# Nanobody substitutions against Ignisphaera SRP19

The target is the signal recognition particle 19 kDa protein (SRP19) from Ignisphaera.

Target sequence: MSKEVREREYVVWPQYFDCDLSRKYGRKVSRELCVSKPSIKEIELACLELGFECRVNDSKLYPRSWFVTRGCVYIRCNTSKSSLLKLLAKKLQEIRQKRGAK

Starting nanobody, numbered sequentially along the chain: EVQLVESGGGLVQAGGSLRLFCAASGFTISNFDMAWLRQAPGKRREWVALIETDGSTYYADSVKDRFTISRDNAKNTVSLQMNSLKPEDTAIYFCARLGSGVRSLWGQGTQVTVSS

Modelled complex:
């Protein structure tokens, strides 16, 4: 039997990945890993691809940059928050490269 | 109980077509964005198609113009029409509900195998 892995739920804000924000205003990843104006939808798709259960709250405001984007995603995963943010950042960049609008 | 159950998978020759179905129970699909994802052996799960509540559709570049996502609100189902299938489309295909105030979820998947 494999060992059970403890899962945690993290609050993840789109601002964390936003190239257009400074770290003071909420960016938490390096500029090499960011995307411009990330959306809640893109974060949800990233979670689905990574196999993480998530839920959205589109009424909450991020304190330091609420005027930019509203809403956040609650993500359950078995990694540290810093590892989660790197995984999400890379996945967001991949999703941006997968263009598909009709 | 809230569930998604995929069906319609199978074995098909390259160039062929399949239609996948996703039956939702315990919730109304018209209230949610819905998606298809796939996972090939030894590969990461990848997003394939998305249909939003307003009917807008989006596709990964690898399937654009070959796959069509649609929903039937009366039957509470989502479908994926897959044309011009290639061996690289071989994967388990999962239907997913995106979260909006509730948790996201996905089904157990249906196997699609495309032989060359």

All structures here, and the effect of every substitution, are computed predictions rather than measurements.

## Round 1: S104I

Binder S104, in CDR3, lies against target C54 and hydrogen-bonds to its backbone through both main chain and side chain. In this binder, S104I is predicted to reduce binding sharply. The model cannot place the variant reliably. Isoleucine lacks the hydroxyl and is bulkier, so it probably disturbs the close pairing with the target's strand. The starting sequence remains the working design.

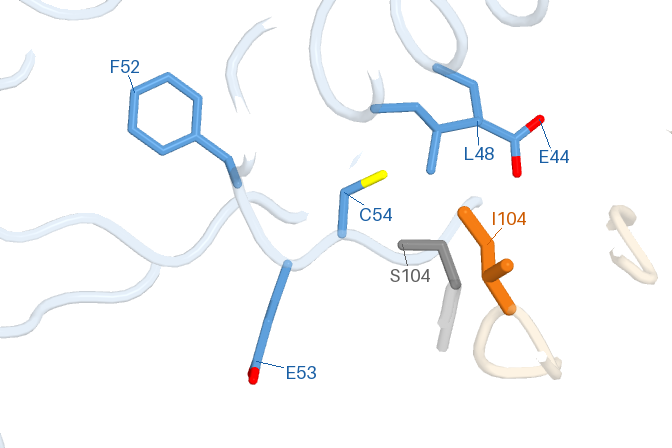
S104I near target L48, E53 and C54, with the old side chain gray, the new one orange and target residues blue. Dashes in these pictures mark polar contacts in a single prediction; the text counts only contacts that most of the models share.

## Round 2: Y58E and L98T

Binder Y58, in CDR2, rests against target G100, while L98 in CDR3 touches the target helix at K41, E44 and L48. Versus the working design, the pair is predicted to bind about equally well. E58 forms a salt bridge with target R99, and the shorter T98 keeps only the contact with target L48. The new charge pair may offset the lost packing. Neither substitution is kept.

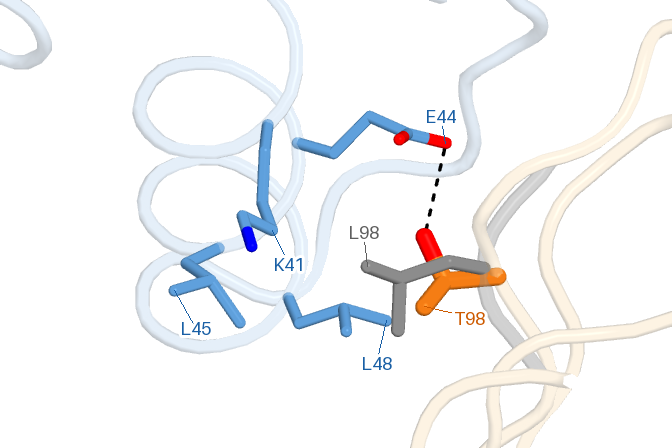
L98T beside target K41, E44, L45 and L48.

## Round 3: D33K and Y59R

Binder D33, in CDR1, forms a salt bridge with target K41. Y59, in CDR2, makes a backbone hydrogen bond with target G100 and touches target K102. The prediction for this pair is weakened binding, and it is dropped.

K33 pairs with target E44 instead, and R59 finds no lasting partner. Binder S100 gains a hydrogen bond to target D58, but binder L98 loses target K41. Both substitutions put positive charge near target lysines, so either could be responsible.

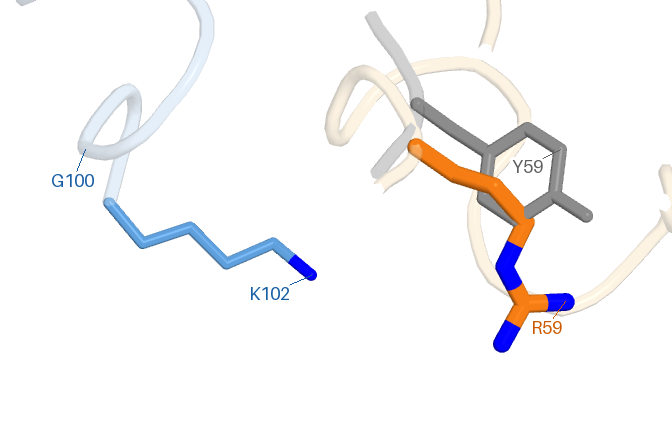
Y59R with target G100 and K102.

## Round 4: L98Y

Binder L98 sits against target K41, E44 and L48. The model suggests that L98Y leaves affinity for the target far lower than before. No dependable complex emerges, probably because the ring is too large for the space beside the helix. L98 stays.

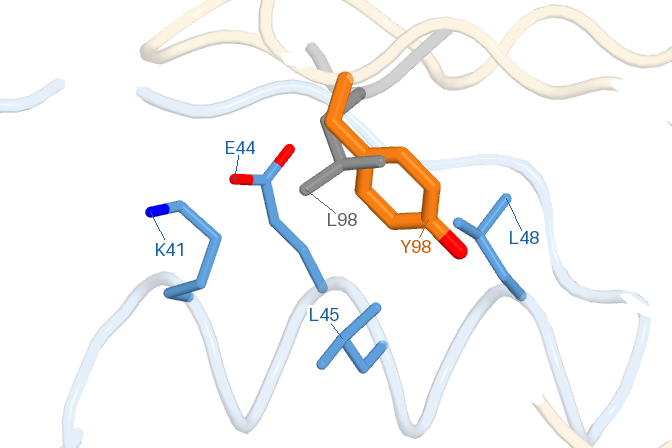
L98Y laid onto the earlier design's pose, with target K41, E44, L45 and L48.

## Round 5: L98T and G101R

Binder L98 again starts against the target helix, and G101 in CDR3 makes a backbone hydrogen bond with target V56. Together, L98T and G101R are predicted to boost binding, and the variant becomes the working design.

T98 hydrogen-bonds to target E44 and still touches target L48. R101 hydrogen-bonds to target N57 and S59 and forms a salt bridge with target D58, while binder S100 takes over the backbone bond to target V56. Arginine plausibly suits this polar, acidic patch, but neither substitution is tested alone, so the credit belongs to the pair.

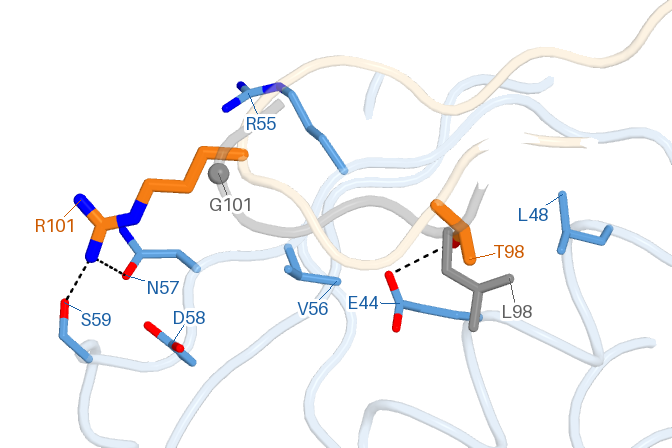
L98T and G101R with target E44, L48 and the stretch from R55 to S59.

## Round 6: V102E

Binder V102, in CDR3, only grazes target C54 and R55. Versus the working design, V102E is predicted to bind better, and it is carried forward.

E102 is just as peripheral. Elsewhere, binder D61 gains a backbone hydrogen bond with target K98, binder R103 settles against target E53, and binder R101 loses its bond to target N57. Direct contacts at position 102 do not explain the gain, though an acid may suit the neighborhood of target R55.

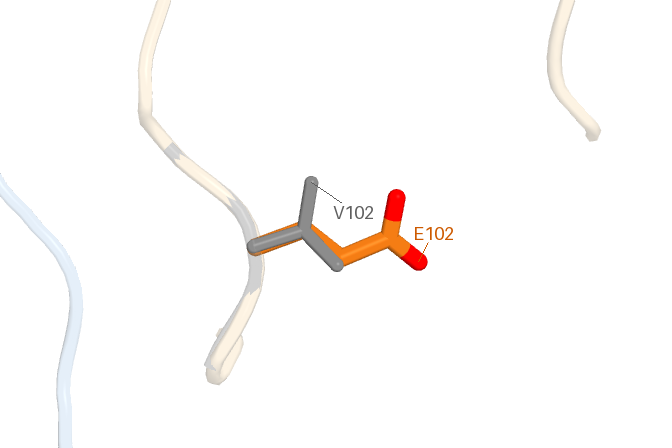
V102E, with no target residue close enough to be drawn.

## Round 7: E102F

Binder E102 lies at the fringe of target C54 and R55. With E102F, predicted binding is weakened relative to the working design. The ring adds no real contact, and binder R45 loses a hydrogen bond to the backbone of target L48. This fits a largely exposed position where charge helps more than hydrophobic bulk. E102 stays.

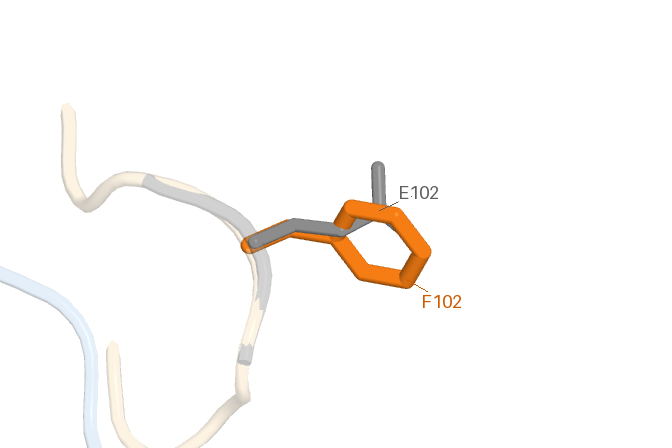
E102F, with no target residue near enough to show.

## Round 8: T98E

Binder T98 hydrogen-bonds to target E44 and touches target L48. The model suggests that T98E lowers affinity drastically, and it finds no trustworthy placement. Glutamate would bring a longer, negative side chain next to target E44, so repulsion and crowding are both plausible. T98 stays.

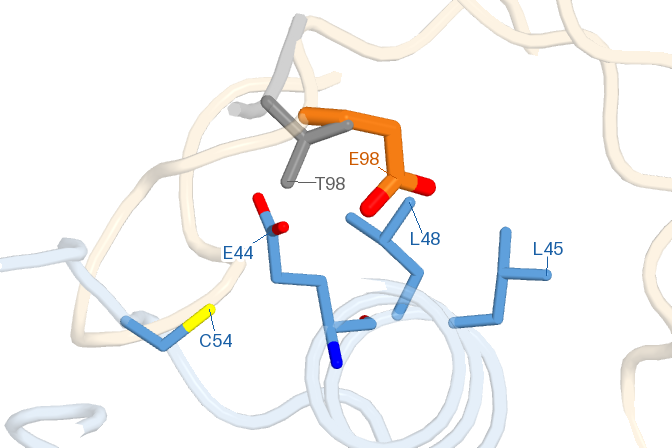
T98E laid onto the earlier design's pose, with target E44, L45, L48 and C54.

## Round 9: E52L and R97H

Binder E52, in CDR2, forms a salt bridge with target K41, while R97 in CDR3 only brushes target L48. In this binder, the pair is predicted to reduce binding greatly and is discarded. The modelled arrangement becomes uncertain. Leucine cannot supply the salt bridge, but the change at position 97 could matter as much.

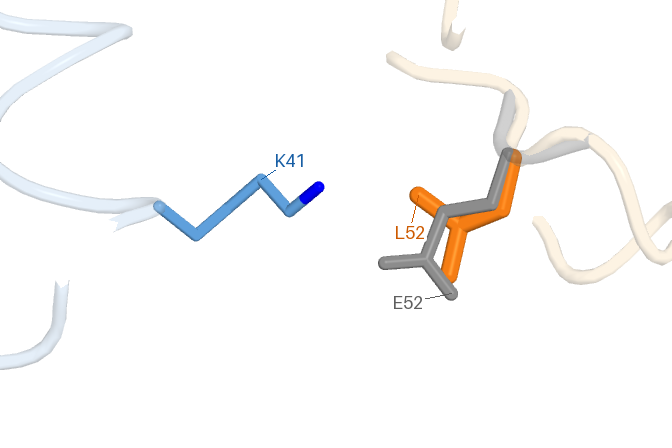
E52L laid onto the earlier design's pose, with target K41.

## Round 10: T98M and R103W

Binder T98 contacts target E44 and L48, and R103 in CDR3 lies along target E53 in a salt bridge. Versus the working design, the pair is predicted to bind far worse and is not kept.

The nanobody docks differently, with M98 against target Y25, W66 and F67, and W103 against the latter two. Exchanging polar partners for hydrophobic side chains probably weakens the original site and favors this aromatic patch, which does not compensate.

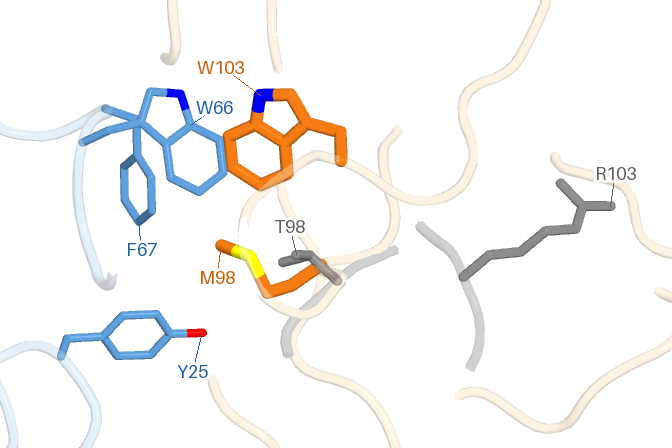
T98M and R103W with target Y25, W66 and F67, the old binder laid onto the new pose.

## Round 11: S100N and E102Y

Binder S100, in CDR3, makes a backbone hydrogen bond with target V56, and E102 skims target C54 and R55. The prediction is for greatly weakened binding, with no reliable docking, so both are dropped. Tyrosine may repeat the cost of phenylalanine at 102, and asparagine may distort the loop at 100. Their shares cannot be separated.

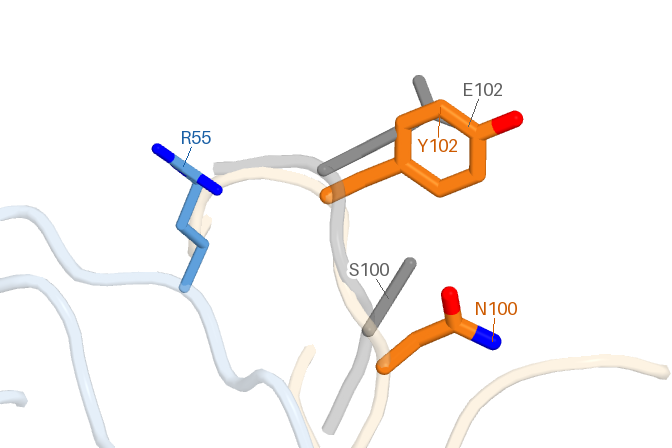
S100N and E102Y with target R55.

## Round 12: R97L and G99L

Binder R97 has only marginal contact with target L48, while the backbone of G99, in CDR3, hydrogen-bonds to target E44. The model suggests that the pair leaves affinity far lower, and neither is kept. The complex is no longer well defined. Leucine may not fit where glycine approaches the helix so closely, although R97 is lost too.

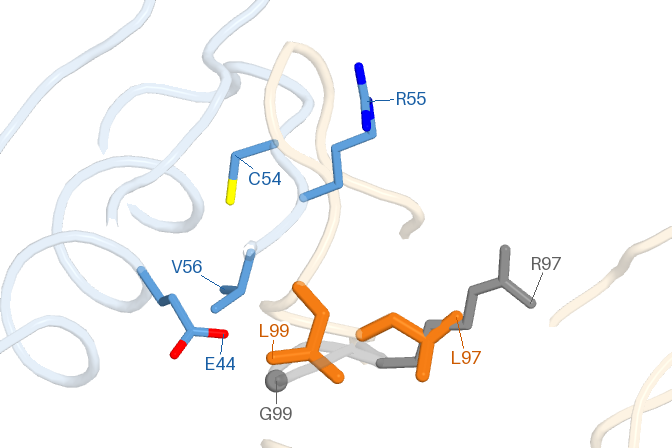
R97L and G99L laid onto the earlier design's pose, with target E44, C54, R55 and V56.

## Round 13: R97S

Binder R97, which scarcely reaches target L48, now changes alone. In this binder, R97S is predicted to reduce binding severely, leaving no credible placement. Target contacts do not explain this. The arginine may support the shape of CDR3, and its loss could also account for rounds 9 and 12. R97 stays.

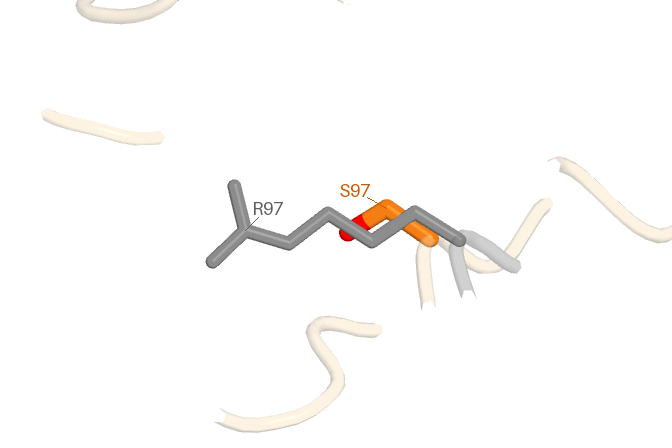
R97S, with no target residue close enough to be drawn.

## Round 14: D33Y and Y58E

Binder D33 forms a salt bridge with target K41, while Y58 by now has no persistent target contact. Versus the working design, the pair is predicted to bind better, and both are carried forward.

Y33 only grazes target K41, but E58 forms salt bridges with target K41 and R99, lying against the latter. Binder D61 loses its contact with target R99. E58 appears to take over from D33 while linking two target helices. However, Y58E brought no net gain alongside L98T in round 2, so its value may depend on context, and it cannot be credited alone.

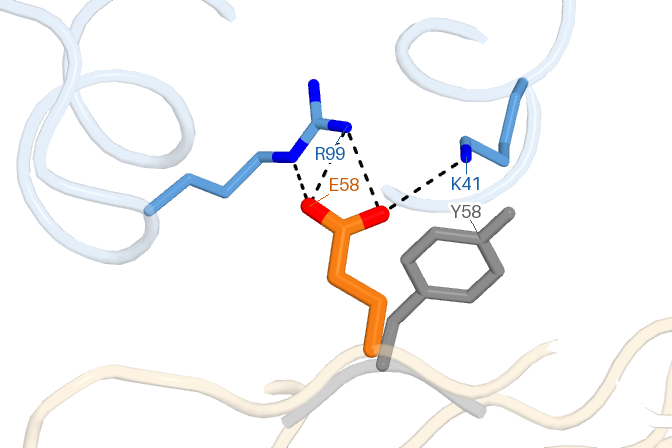
Y58E with target K41 and R99.

## Round 15: E52S and S100V

Binder E52 pairs with target K41, and S100 bonds through its backbone to target V56. Predicted binding for this variant is much weakened, and it is set aside.

S52 holds no target partner, and V100 only brushes target E44 and V56. Binder T98 and R101 lose hydrogen bonds to target E44 and S59, respectively. Binder Y33, R45 and W47 gain packing with target K41, E49 and I95, in that order, but this apparently cannot replace the polar contacts.

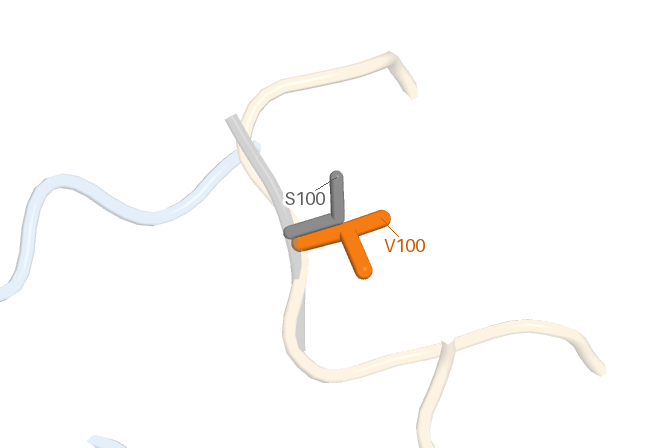
S100V, with no target residue near enough to show.

## Round 16: S100V and S104L

Binder S100 and S104 hydrogen-bond to the target strand at V56 and C54, respectively. The model suggests that replacing both leaves affinity far lower, with no settled binding mode. As in rounds 1 and 15, larger nonpolar side chains may disrupt the close backbone pairing. Both serines stay.

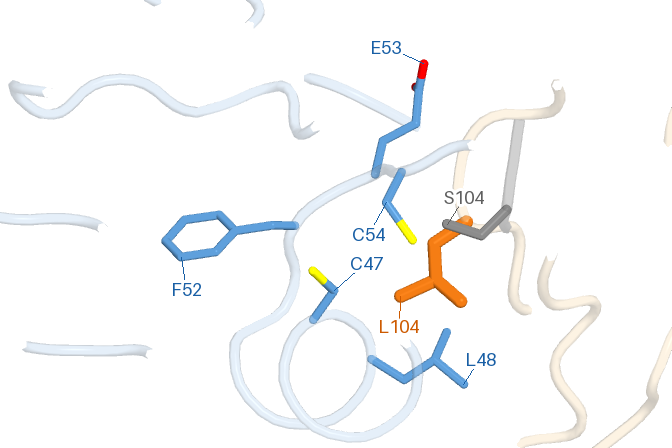
S104L laid onto the earlier design's pose, with target C47, L48, F52, E53 and C54.

## Round 17: L50M and T98Q

Binder L50, in CDR2, rests against target K41. T98 touches target E44 and L48 and hydrogen-bonds to the former. In this binder, the pair is predicted to reduce binding steeply and is dropped. The docking is again uncertain. Glutamine may reach too far for position 98, as other long side chains seem to, but L50M could contribute.

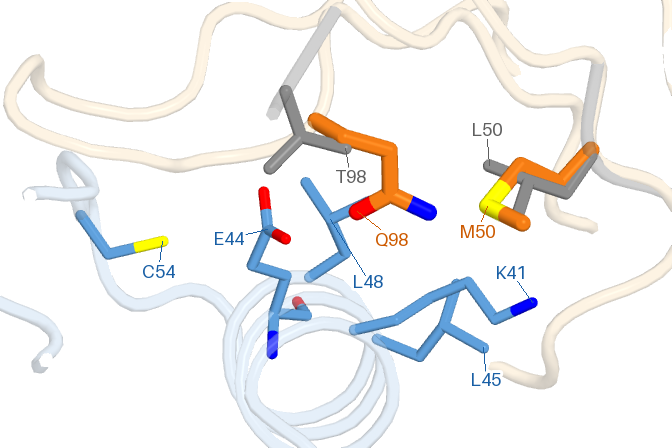
L50M and T98Q laid onto the earlier design's pose, with target K41, E44, L45, L48 and C54.

## Round 18: L50E and A96L

Binder L50 touches target K41, and A96, at the base of CDR3, touches target L48. Versus the working design, the pair is predicted to bind far worse, and no convincing complex forms. Leucine may overfill the space at 96, while glutamate at 50 gives up nonpolar packing and adds charge near binder E52 and E58. Neither is kept.

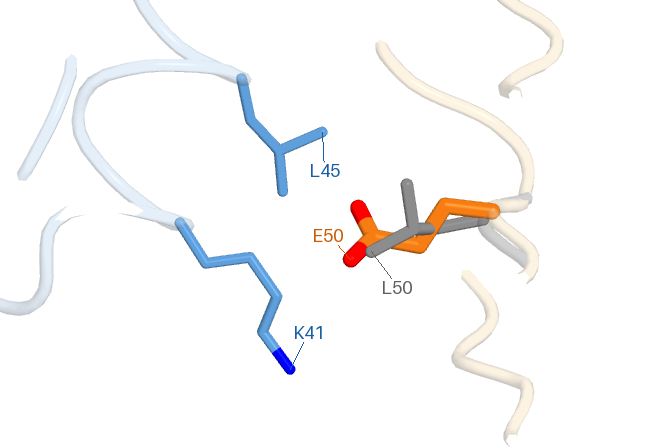
L50E laid onto the earlier design's pose, with target K41 and L45.

## Round 19: R101S and S104L

Binder R101 hydrogen-bonds to target N57 and S59, and S104 pairs with target C54. The prediction is for greatly weakened binding, without a reliable placement. Serine is probably too short to replace arginine's bonds, and leucine at 104 again removes the hydroxyl, so either could suffice. Both are dropped.

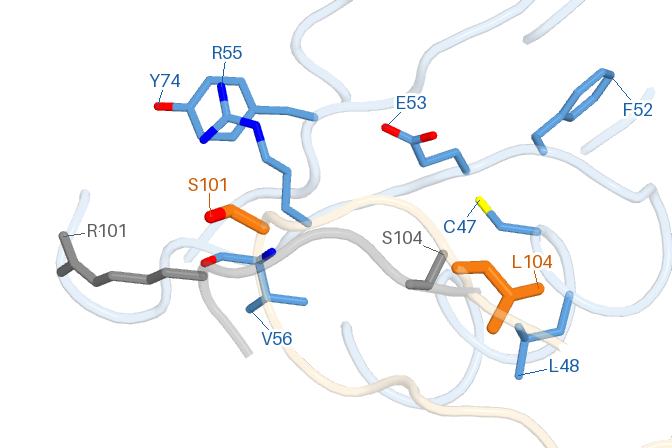
R101S and S104L laid onto the earlier design's pose, with target residues including L48, F52, E53, R55 and V56.

## What the target wants from a binder

The best design comes from round 14 and carries D33Y, Y58E, L98T, G101R and V102E. It is predicted to bind far better than the start, with a confidently modelled interface.

Final sequence: EVQLVESGGGLVQAGGSLRLFCAASGFTISNFYMAWLRQAPGKRREWVALIETDGSTEYADSVKDRFTISRDNAKNTVSLQMNSLKPEDTAIYFCARTGSRERSLWGQGTQVTVSS

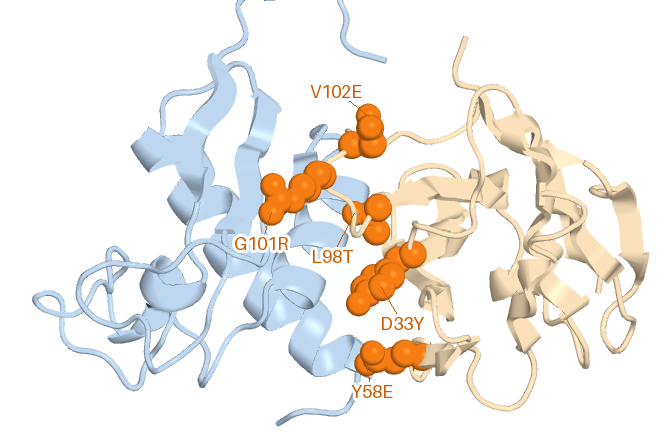
The final complex, with the target pale blue, the binder pale orange and side chains that differ from the start as orange spheres.

The predictions favor a CDR3 that runs closely along the target strand. Serines at binder 100 and 104 pair with target V56 and C54, arginine at 101 reaches target N57 and S59, and R103 lies against target E53. Beside the helix, they favor compact residues: A96 against target L48, and T98 and G99 bonded to target E44.

Binder L37, W47 and W106 cover the surface around target L45, L48, E49 and F52, though none is varied here. Around that core, the modelled interface uses acids against the target's basic residues: binder E52 and E58 with target K41, E58 with target R99, and binder E46 with target K98. Binder L50 adds packing against target K41.

Two CDR3 positions matter despite little contact: the predictions favor keeping R97 and placing glutamate at 102. They disfavor aromatic rings at 102, long or bulky side chains at 98, and larger hydrophobic ones at 104. More tentatively, since these changes come only in pairs, they disfavor enlarging 96, 99 or 100, replacing L50 or E52, and adding positive charge near the target's lysines.